Minibinder design against cold shock protein CspA from Erythrobacteraceae

Target sequence: MTKYGNIRSYDSGKGSGTIAPEQGGAVLDFGKSDLQQEASTPKSGQRFSYETKQADGGKECATNLRQQEQSVRQDGKQRDQASQQQG

Starting binder sequence: MFTTPKEAQKAFDRINGILQKYGEKLSKRELMYYAMRLMMIRMDLAFIALKVPEGSPEYKQIKQLKDNITTDLKDLEKYYKAAQ

Folding the sequences together gives this model.
């Protein structure tokens, strides 16, 4: 599923970086090839959407990173139609 | 039907949140329901894209959102094959 996170670091010399998931958990690694062609060079604090994949050794990594239009924090009510089950 | 990319984004975020939390536990019927919802949002985005300039921030949001919807649809297909 599509996940969201904020760039923690990016090393353009190595072509590698890390993203911190918005829902918490461990920081995920990603490489330059995991960035979508249209993505700008990642900068610390930018919000990206991503997918998870398992790398060699079973480590979870981020891929298909897409920069989001804006990083506005939202604390509004979320309507969850499936969990409501037509109650 | 959605008239702005922000409305479509909100609808996607709600469905995506449900799928992240419950997707592996959903029945085939529930998975089909959410797949239909996502395809409808993607169709709405295609209509919205006709009304905005290429290169605009709105157009970029539409493209990103369509790609993210496609990601979730691929994962739903995997869940559907595994579900009861």
């Amino acid at each position: 599923m599509t996940k969201y996170g904020n760039i923690r670091s990016y090393d353009s010399g190595k072509g590698s970086g890390t993203i911190a998931p918005e829902q918490g958990g461990a920081v995920l690694d990603f490489g330059k090839s995991d960035l979508q062609q249209e993505a700008s060079t990642p900068k610390s604090g930018q919000r990206f959407s991503y997918e998870t994949k398992q790398a060699d050794g079973g480590k979870e990594c981020a891929t298909n990173l897409r920069q989001q239009e804006q990083s506005v924090r939202q604390d509004g009510k979320q309507r969850d139609q499936a969990s409501q089950q037509q109650g | 039907m959605f008239t702005t990319p922000k409305e479509a984004q909100k609808a996607f975020d709600r469905i995506n949140g449900i799928l992240q939390k419950y997707g592996e536990k959903l029945s085939k019927r529930e998975l089909m329901y959410y797949a239909m919802r996502l395809m409808m949002i993607r169709m709405d985005l295609a209509f919205i894209a006709l009304k905005v300039p290429e290169g605009s921030p709105e157009y970029k949001q539409i493209k990103q959102l369509k790609d993210n919807i496609t990601t979730d649809l691929k994962d739903l297909e995997k869940y559907y094959k595994a579900a009861q």

All structures and binding outcomes here are predictions drawn from modeled interfaces, and none was measured.

The first mutant, Q61T with D75E, left predicted affinity about the same. Both positions lie in the binder's helix 3. Thr61 only grazed target Glu69, against which Gln61 had rested. Glu75 kept the aspartate's packing and backbone hydrogen bond with target Met1 but brought its negative charge near target Glu51. The pose shifted, binder Leu76 left Met1, and the starting design remained the parent sequence.

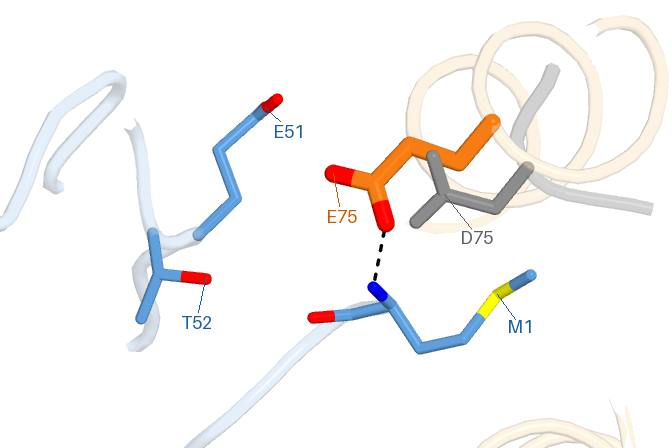
D75E near target Met1, Glu51 and Thr52, with the old side chain gray, the new one orange and target residues blue. Here and below, any dashes link polar atoms that lie close in one sampled model; the text counts only contacts that most of the models share.

The mutant carrying T71V, K74R and D75S was a better predicted binder. Val71 gave up threonine's hydrogen bond to target Glu51 but still packed against it, and Ser75 held target Met1 as aspartate had. Position 74 made no stable contact either way, while binder Asn68 gained a hydrogen bond to target Tyr4. Shedding an acid near Glu51 may have contributed, though no change was tested alone. All three entered the parent sequence.

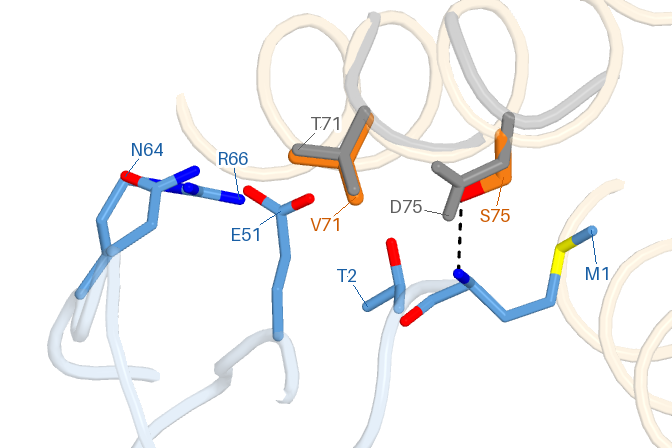
T71V and D75S with target Met1, Thr2, Glu51, Asn64 and Arg66.

With L19F, Q20S, K63E and S75M, predicted affinity fell sharply. No reliable complex was modeled, so only the old contacts were informative. Leu19 and Gln20 in the binder's helix 1, along with Ser75, had surrounded target Met1, and Gln20 had also bonded to the backbone of target Thr2. Binder Lys63 had no lasting contact. Resizing three neighbors of Met1 at once may have spoiled its fit.

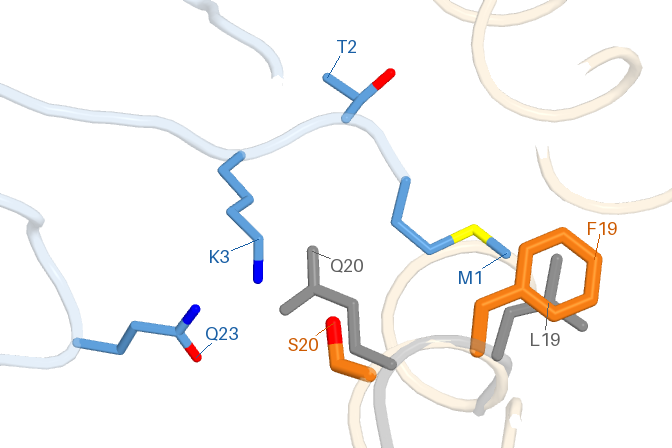
Q20S and L19F laid onto the parent's pose, with target Met1, Thr2, Lys3 and Gln23.

Combining F12L, L19E, Q64D and Y79G was expected to hurt badly, and the binder could not be placed with confidence. Its Phe12 had leaned on target Thr2, Leu19 and Tyr79 on Met1, and Gln64 had engaged target Gln67 and Gln68. A charge at 19 and no side chain at 79 probably left the hydrophobic methionine poorly covered.

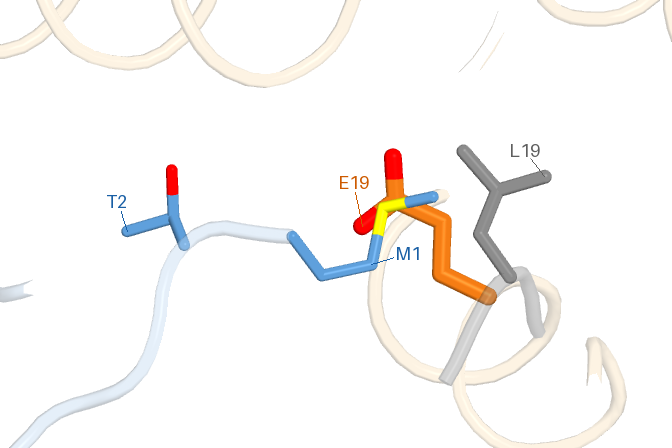
L19E laid onto the parent's pose, with target Met1 and Thr2.

N68L with V71N made a much poorer predicted binder, again without a dependable pose. Binder Asn68 had held target Thr2 and hydrogen bonded to Tyr4, Ser49, Arg66 and Gln68, while binder Val71 had rested on target Glu51. The pair swapped polar and nonpolar character at neighboring helical turns, and this mutant could not show which change mattered.

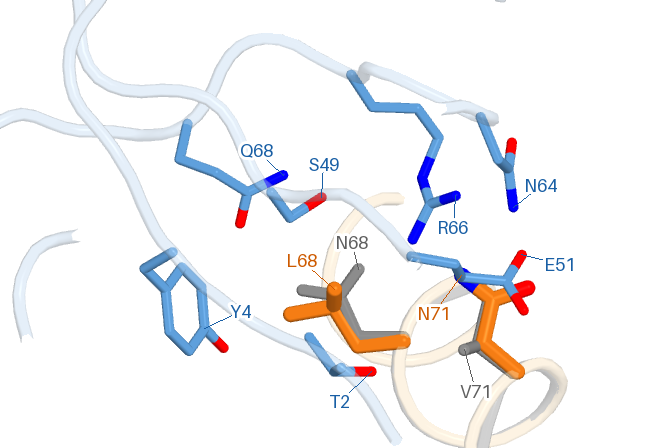
N68L and V71N laid onto the parent's pose, with target Thr2, Tyr4, Ser49, Glu51, Arg66 and Gln68.

G23A with Q61R was expected to enhance affinity. Neither old residue had a stable contact in the parent sequence. Ala23 now brushed target Met1, and Arg61 packed against target Glu69. A long, positive side chain plausibly suited that acidic loop residue, and alanine generally supports a helix better than glycine. Both changes were carried forward.

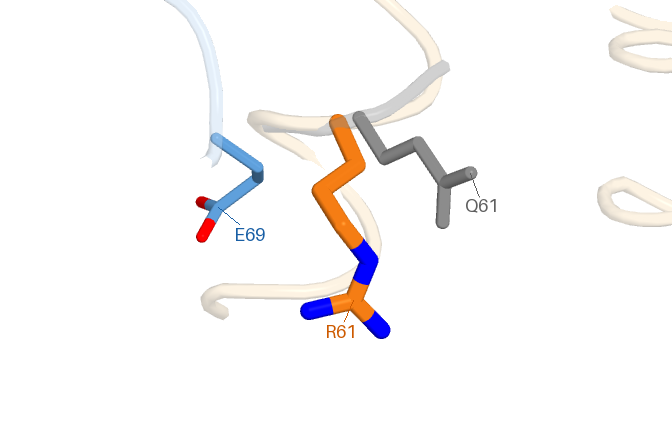
Q61R beside target Glu69, with the old binder laid onto the new pose.

Predicted affinity dropped steeply for E7H with N68T. Binder position 7 stayed off the target. Thr68 retained its backbone hydrogen bond and packing with target Thr2 but lost the bonds to Tyr4, Ser49, Arg66 and Gln68, and binder Phe12 came away from Thr2. The short, branched threonine may have given up polar contacts without adding packing in exchange.

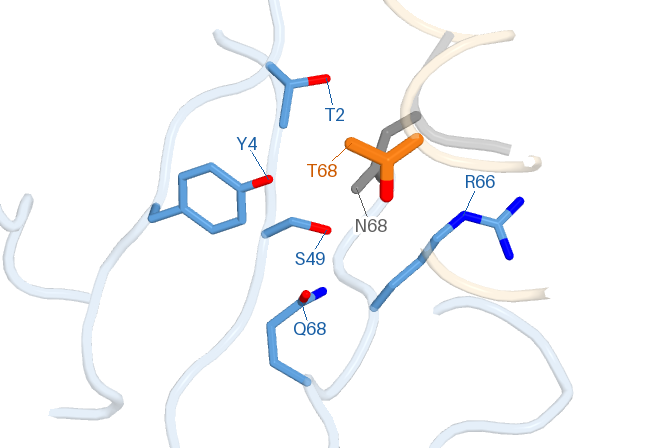
N68T with target Thr2, Tyr4, Ser49, Arg66 and Gln68.

The Q64H and L76V mutant was expected to reduce affinity greatly. His64 kept glutamine's bond to the backbone of target Gln67 and added contacts with Glu38 and Arg66. Binder Gln9 bonded to target Tyr4, and binder Asp67 formed a salt bridge with target Arg66. However, the smaller Val76 no longer reached target Met1, and binder Asn68 lost its bonds to target Tyr4 and Gln68. New contacts evidently did not guarantee a better prediction.

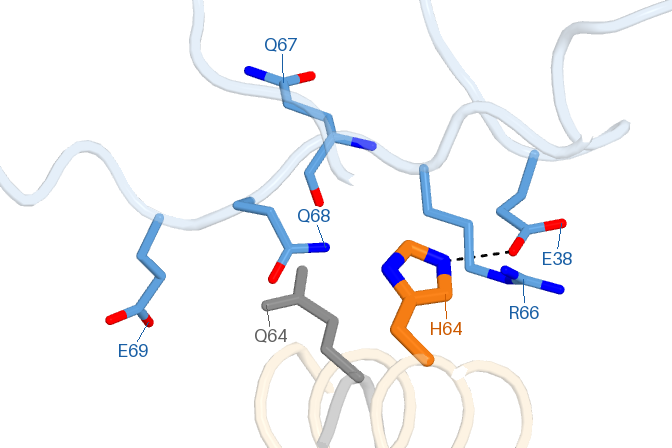
Q64H with target Glu38, Arg66, Gln67, Gln68 and Glu69.

F2W, A11P, D13P and L76I together gave a far poorer predicted binder with no trustworthy placement. Binder Phe2 and Ala11 had been off the interface, Asp13 had skimmed target Tyr4, and Leu76 had packed on target Met1. Proline cannot donate a helical backbone hydrogen bond, so two of them likely disrupted helix 1.

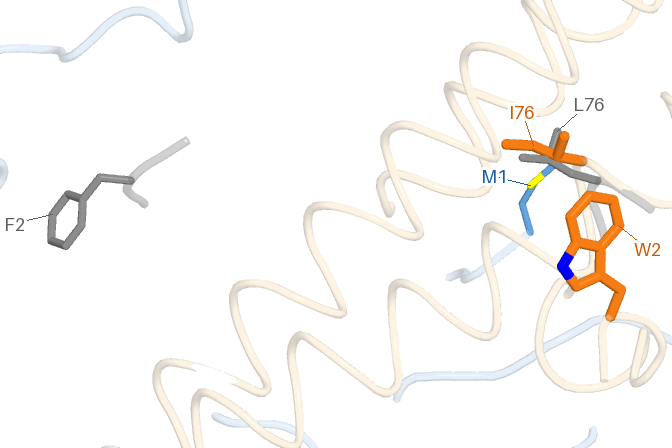
L76I and F2W laid onto the parent's pose, with target Met1.

D13E with D72E was expected to hurt severely. Each change merely lengthened an acid by one methylene, yet the modeled pose became uncertain. Binder Asp13 had hardly met target Tyr4, whereas Asp72 in helix 3 had packed on target Met1 and hydrogen bonded to both the backbone and side chain of Thr2. That arrangement probably depended on aspartate's exact reach.

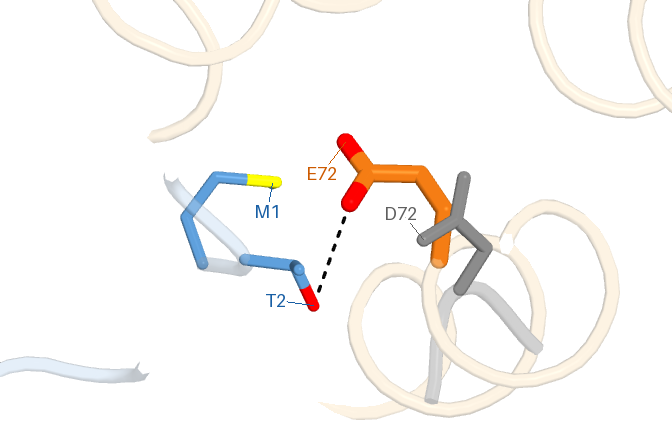
D72E with target Met1 and Thr2.

For Q9V, I41L and L76F, predicted affinity fell. Val9 lost glutamine's faint contact with target Tyr4, position 41 in the binder's helix 2 remained away from the target, and Phe76 packed on target Met1 as leucine had. These small differences did not clearly explain the decline.

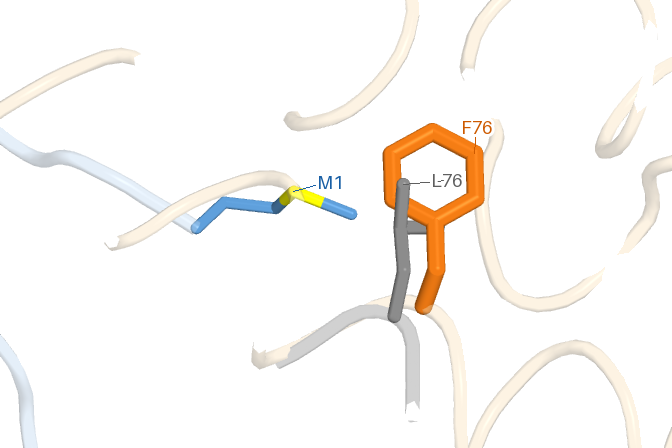
L76F beside target Met1.

The mutant with Q20N, K51T, N68Y and S75D was a much poorer predicted binder. Asn20 and Asp75 reproduced their predecessors' contacts, and binder position 51 made none. Tyr68 lay against target Thr2, Tyr4, Ser49 and Gln68 but lost the hydrogen bonds to Tyr4 and Arg66, while binder Asp67 paired with Arg66. The bulky ring or the restored acid at 75 may have been costly, but the contacts did not settle it.

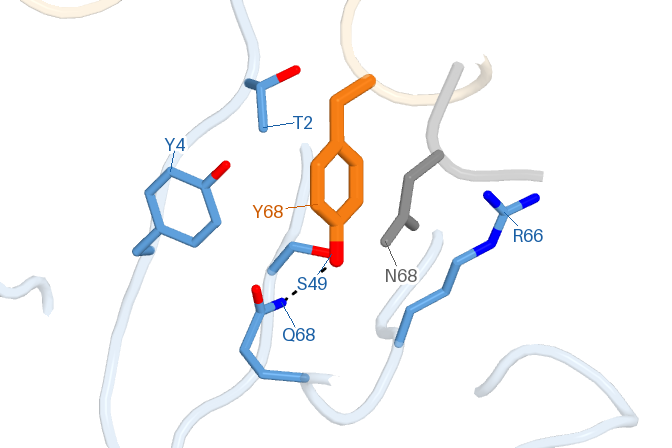
N68Y with target Thr2, Tyr4, Ser49, Arg66 and Gln68.

Q9H with D72Q was expected to weaken binding greatly and yielded no convincing complex. Binder Gln9 had only grazed target Tyr4, so suspicion fell on position 72. Glutamine is longer than aspartate and uncharged, and perhaps could not reproduce its grip on target Met1 and Thr2.

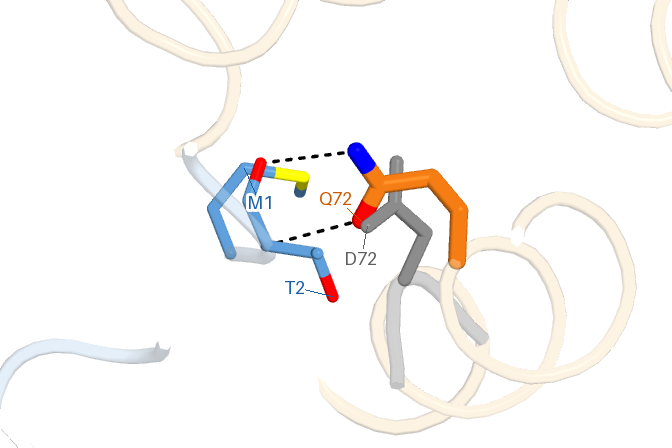
D72Q with target Met1 and Thr2.

With K10Y, D67E, V71L and S75V, predicted affinity fell a long way and the pose was unresolved. Binder Lys10 had made no stable contact, and Asp67 only a slight one with target Arg66. Val71 had packed on target Glu51, and Ser75 had bonded to the backbone of target Met1. Extra bulk at 71 or the lost hydroxyl at 75 could have been responsible.

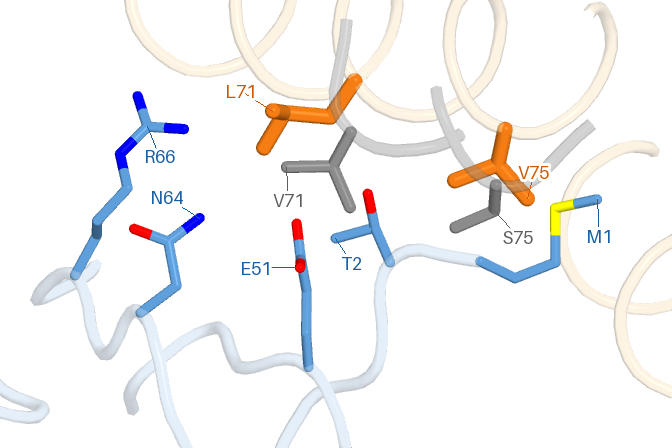
V71L and S75V with target Met1, Thr2, Glu51, Asn64 and Arg66.

Q20V, I41L, D72M and S75F were together expected to hurt heavily, with no reliable binding mode. Binder Ile41 had been off the interface, but Gln20, Asp72 and Ser75 had all hydrogen bonded to the target's first three residues. Their nonpolar replacements presumably left that exposed backbone short of partners.

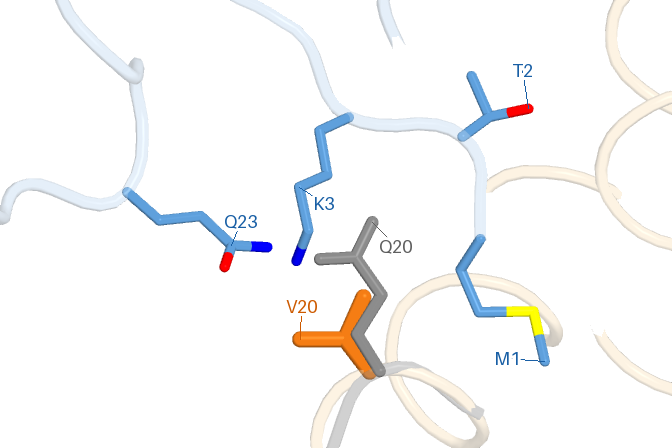
Q20V laid onto the parent's pose, with target Met1, Thr2, Lys3 and Gln23.

L19V with L76Y produced a far poorer predicted binder whose position was uncertain. Both binder leucines had packed on target Met1, one from helix 1 and one from helix 3. Shrinking one while enlarging the other may have distorted the space for the methionine.

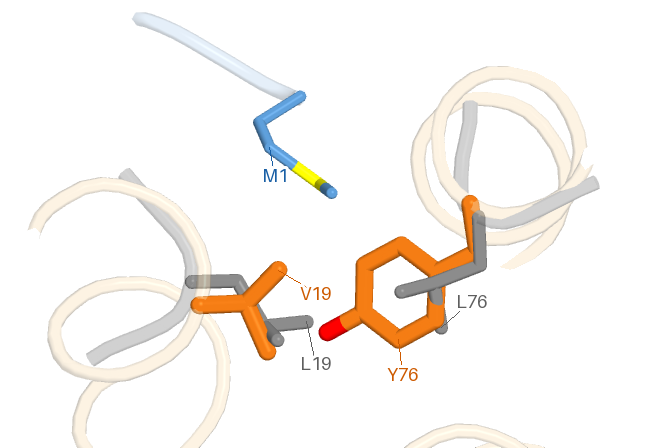
L19V and L76Y laid onto the parent's pose, with target Met1.

Q20N with Q64N was expected to help. Asn20 preserved glutamine's contacts with target Met1, Thr2 and Lys3. Binder Asn64 kept the bond to the backbone of target Gln67, added one to Gln68 and packed on Arg66. Binder Asp67 formed a salt bridge with Arg66, although Asn68 lost its bond to target Tyr4. The shorter amide at 64 may have fitted this target loop more closely. Both changes joined the parent sequence.

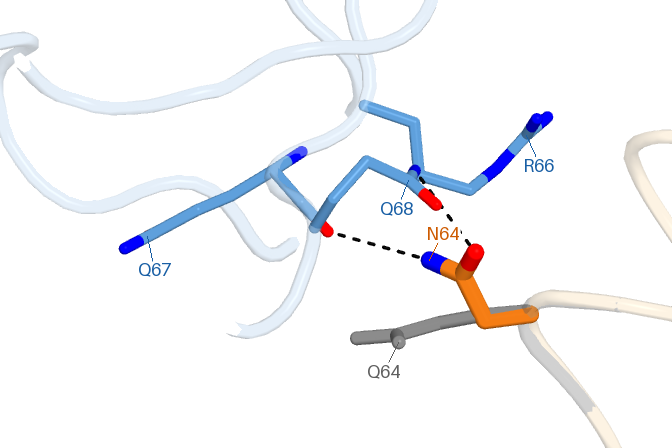
Q64N with target Arg66, Gln67 and Gln68, the old binder laid onto the new pose.

With F2L, P57K, N68L and T70E, predicted affinity rose. Binder positions 2, 57 and 70 had no stable target contact before or after. Leu68 kept the backbone hydrogen bond and packing with target Thr2 and traded the bonds to Ser49 and Arg66 for packing on Tyr4. Binder Gln9 and Asp13 gained hydrogen bonds to Tyr4, while binder Asn64 let go of target Arg66 and Gln67. Leucine against an aromatic ring plausibly offset the lost polar contacts. The earlier setback with N68L may therefore have reflected V71N or the different parent sequence. All four changes were kept.

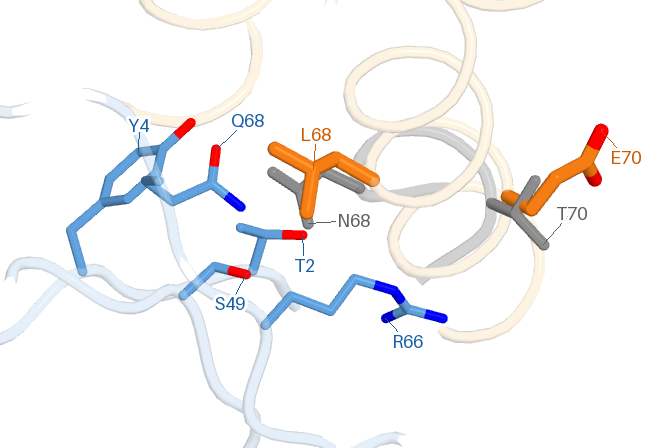
N68L and T70E with target Thr2, Tyr4, Ser49, Arg66 and Gln68.

That mutant was the best overall, a far better predicted binder than the starting design, with a confidently modeled interface.

Final binder sequence: MLTTPKEAQKAFDRINGILNKYAEKLSKRELMYYAMRLMMIRMDLAFIALKVPEGSKEYKRIKNLKDLIEVDLRSLEKYYKAAQ

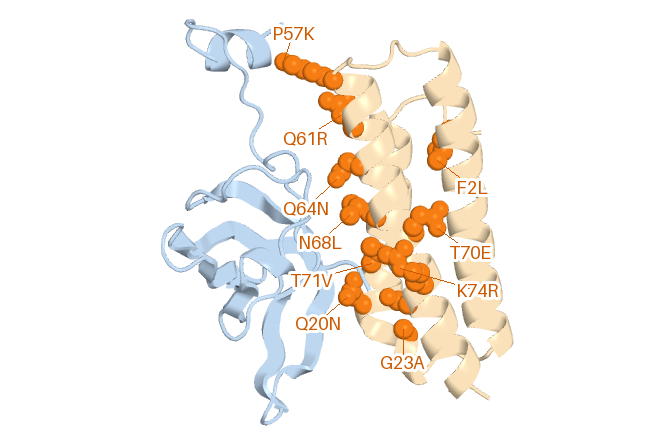
The whole final complex, with the target pale blue, the binder pale orange and side chains that differ from the start as orange spheres.

Overall, the predictions favored a binder that held the target's N-terminus between helices 1 and 3. Target Met1 and Thr2 were covered by binder Phe12, Leu19 and Tyr79, and hydrogen bonded by the compact polar side chains of Asn16, Asn20, Asp72 and Ser75. Target Tyr4 was suited by leucine at binder position 68 together with polar partners at 9 and 13, and target Glu51 by a small valine at 71. Along the neighboring target loop, the favored design paired binder Asp67 with Arg66, binder Arg61 with Glu69, and binder Asn64 with Gln68.

The predictions disfavored mutants that replaced binder Asp72, Leu19 or Leu76, although Leu76 had no stable target contact in the final model. They also argued against nonpolar residues at 75, threonine or tyrosine at 68, and prolines within helix 1. Every mutant combined several changes, so these preferences remained inferences about individual positions.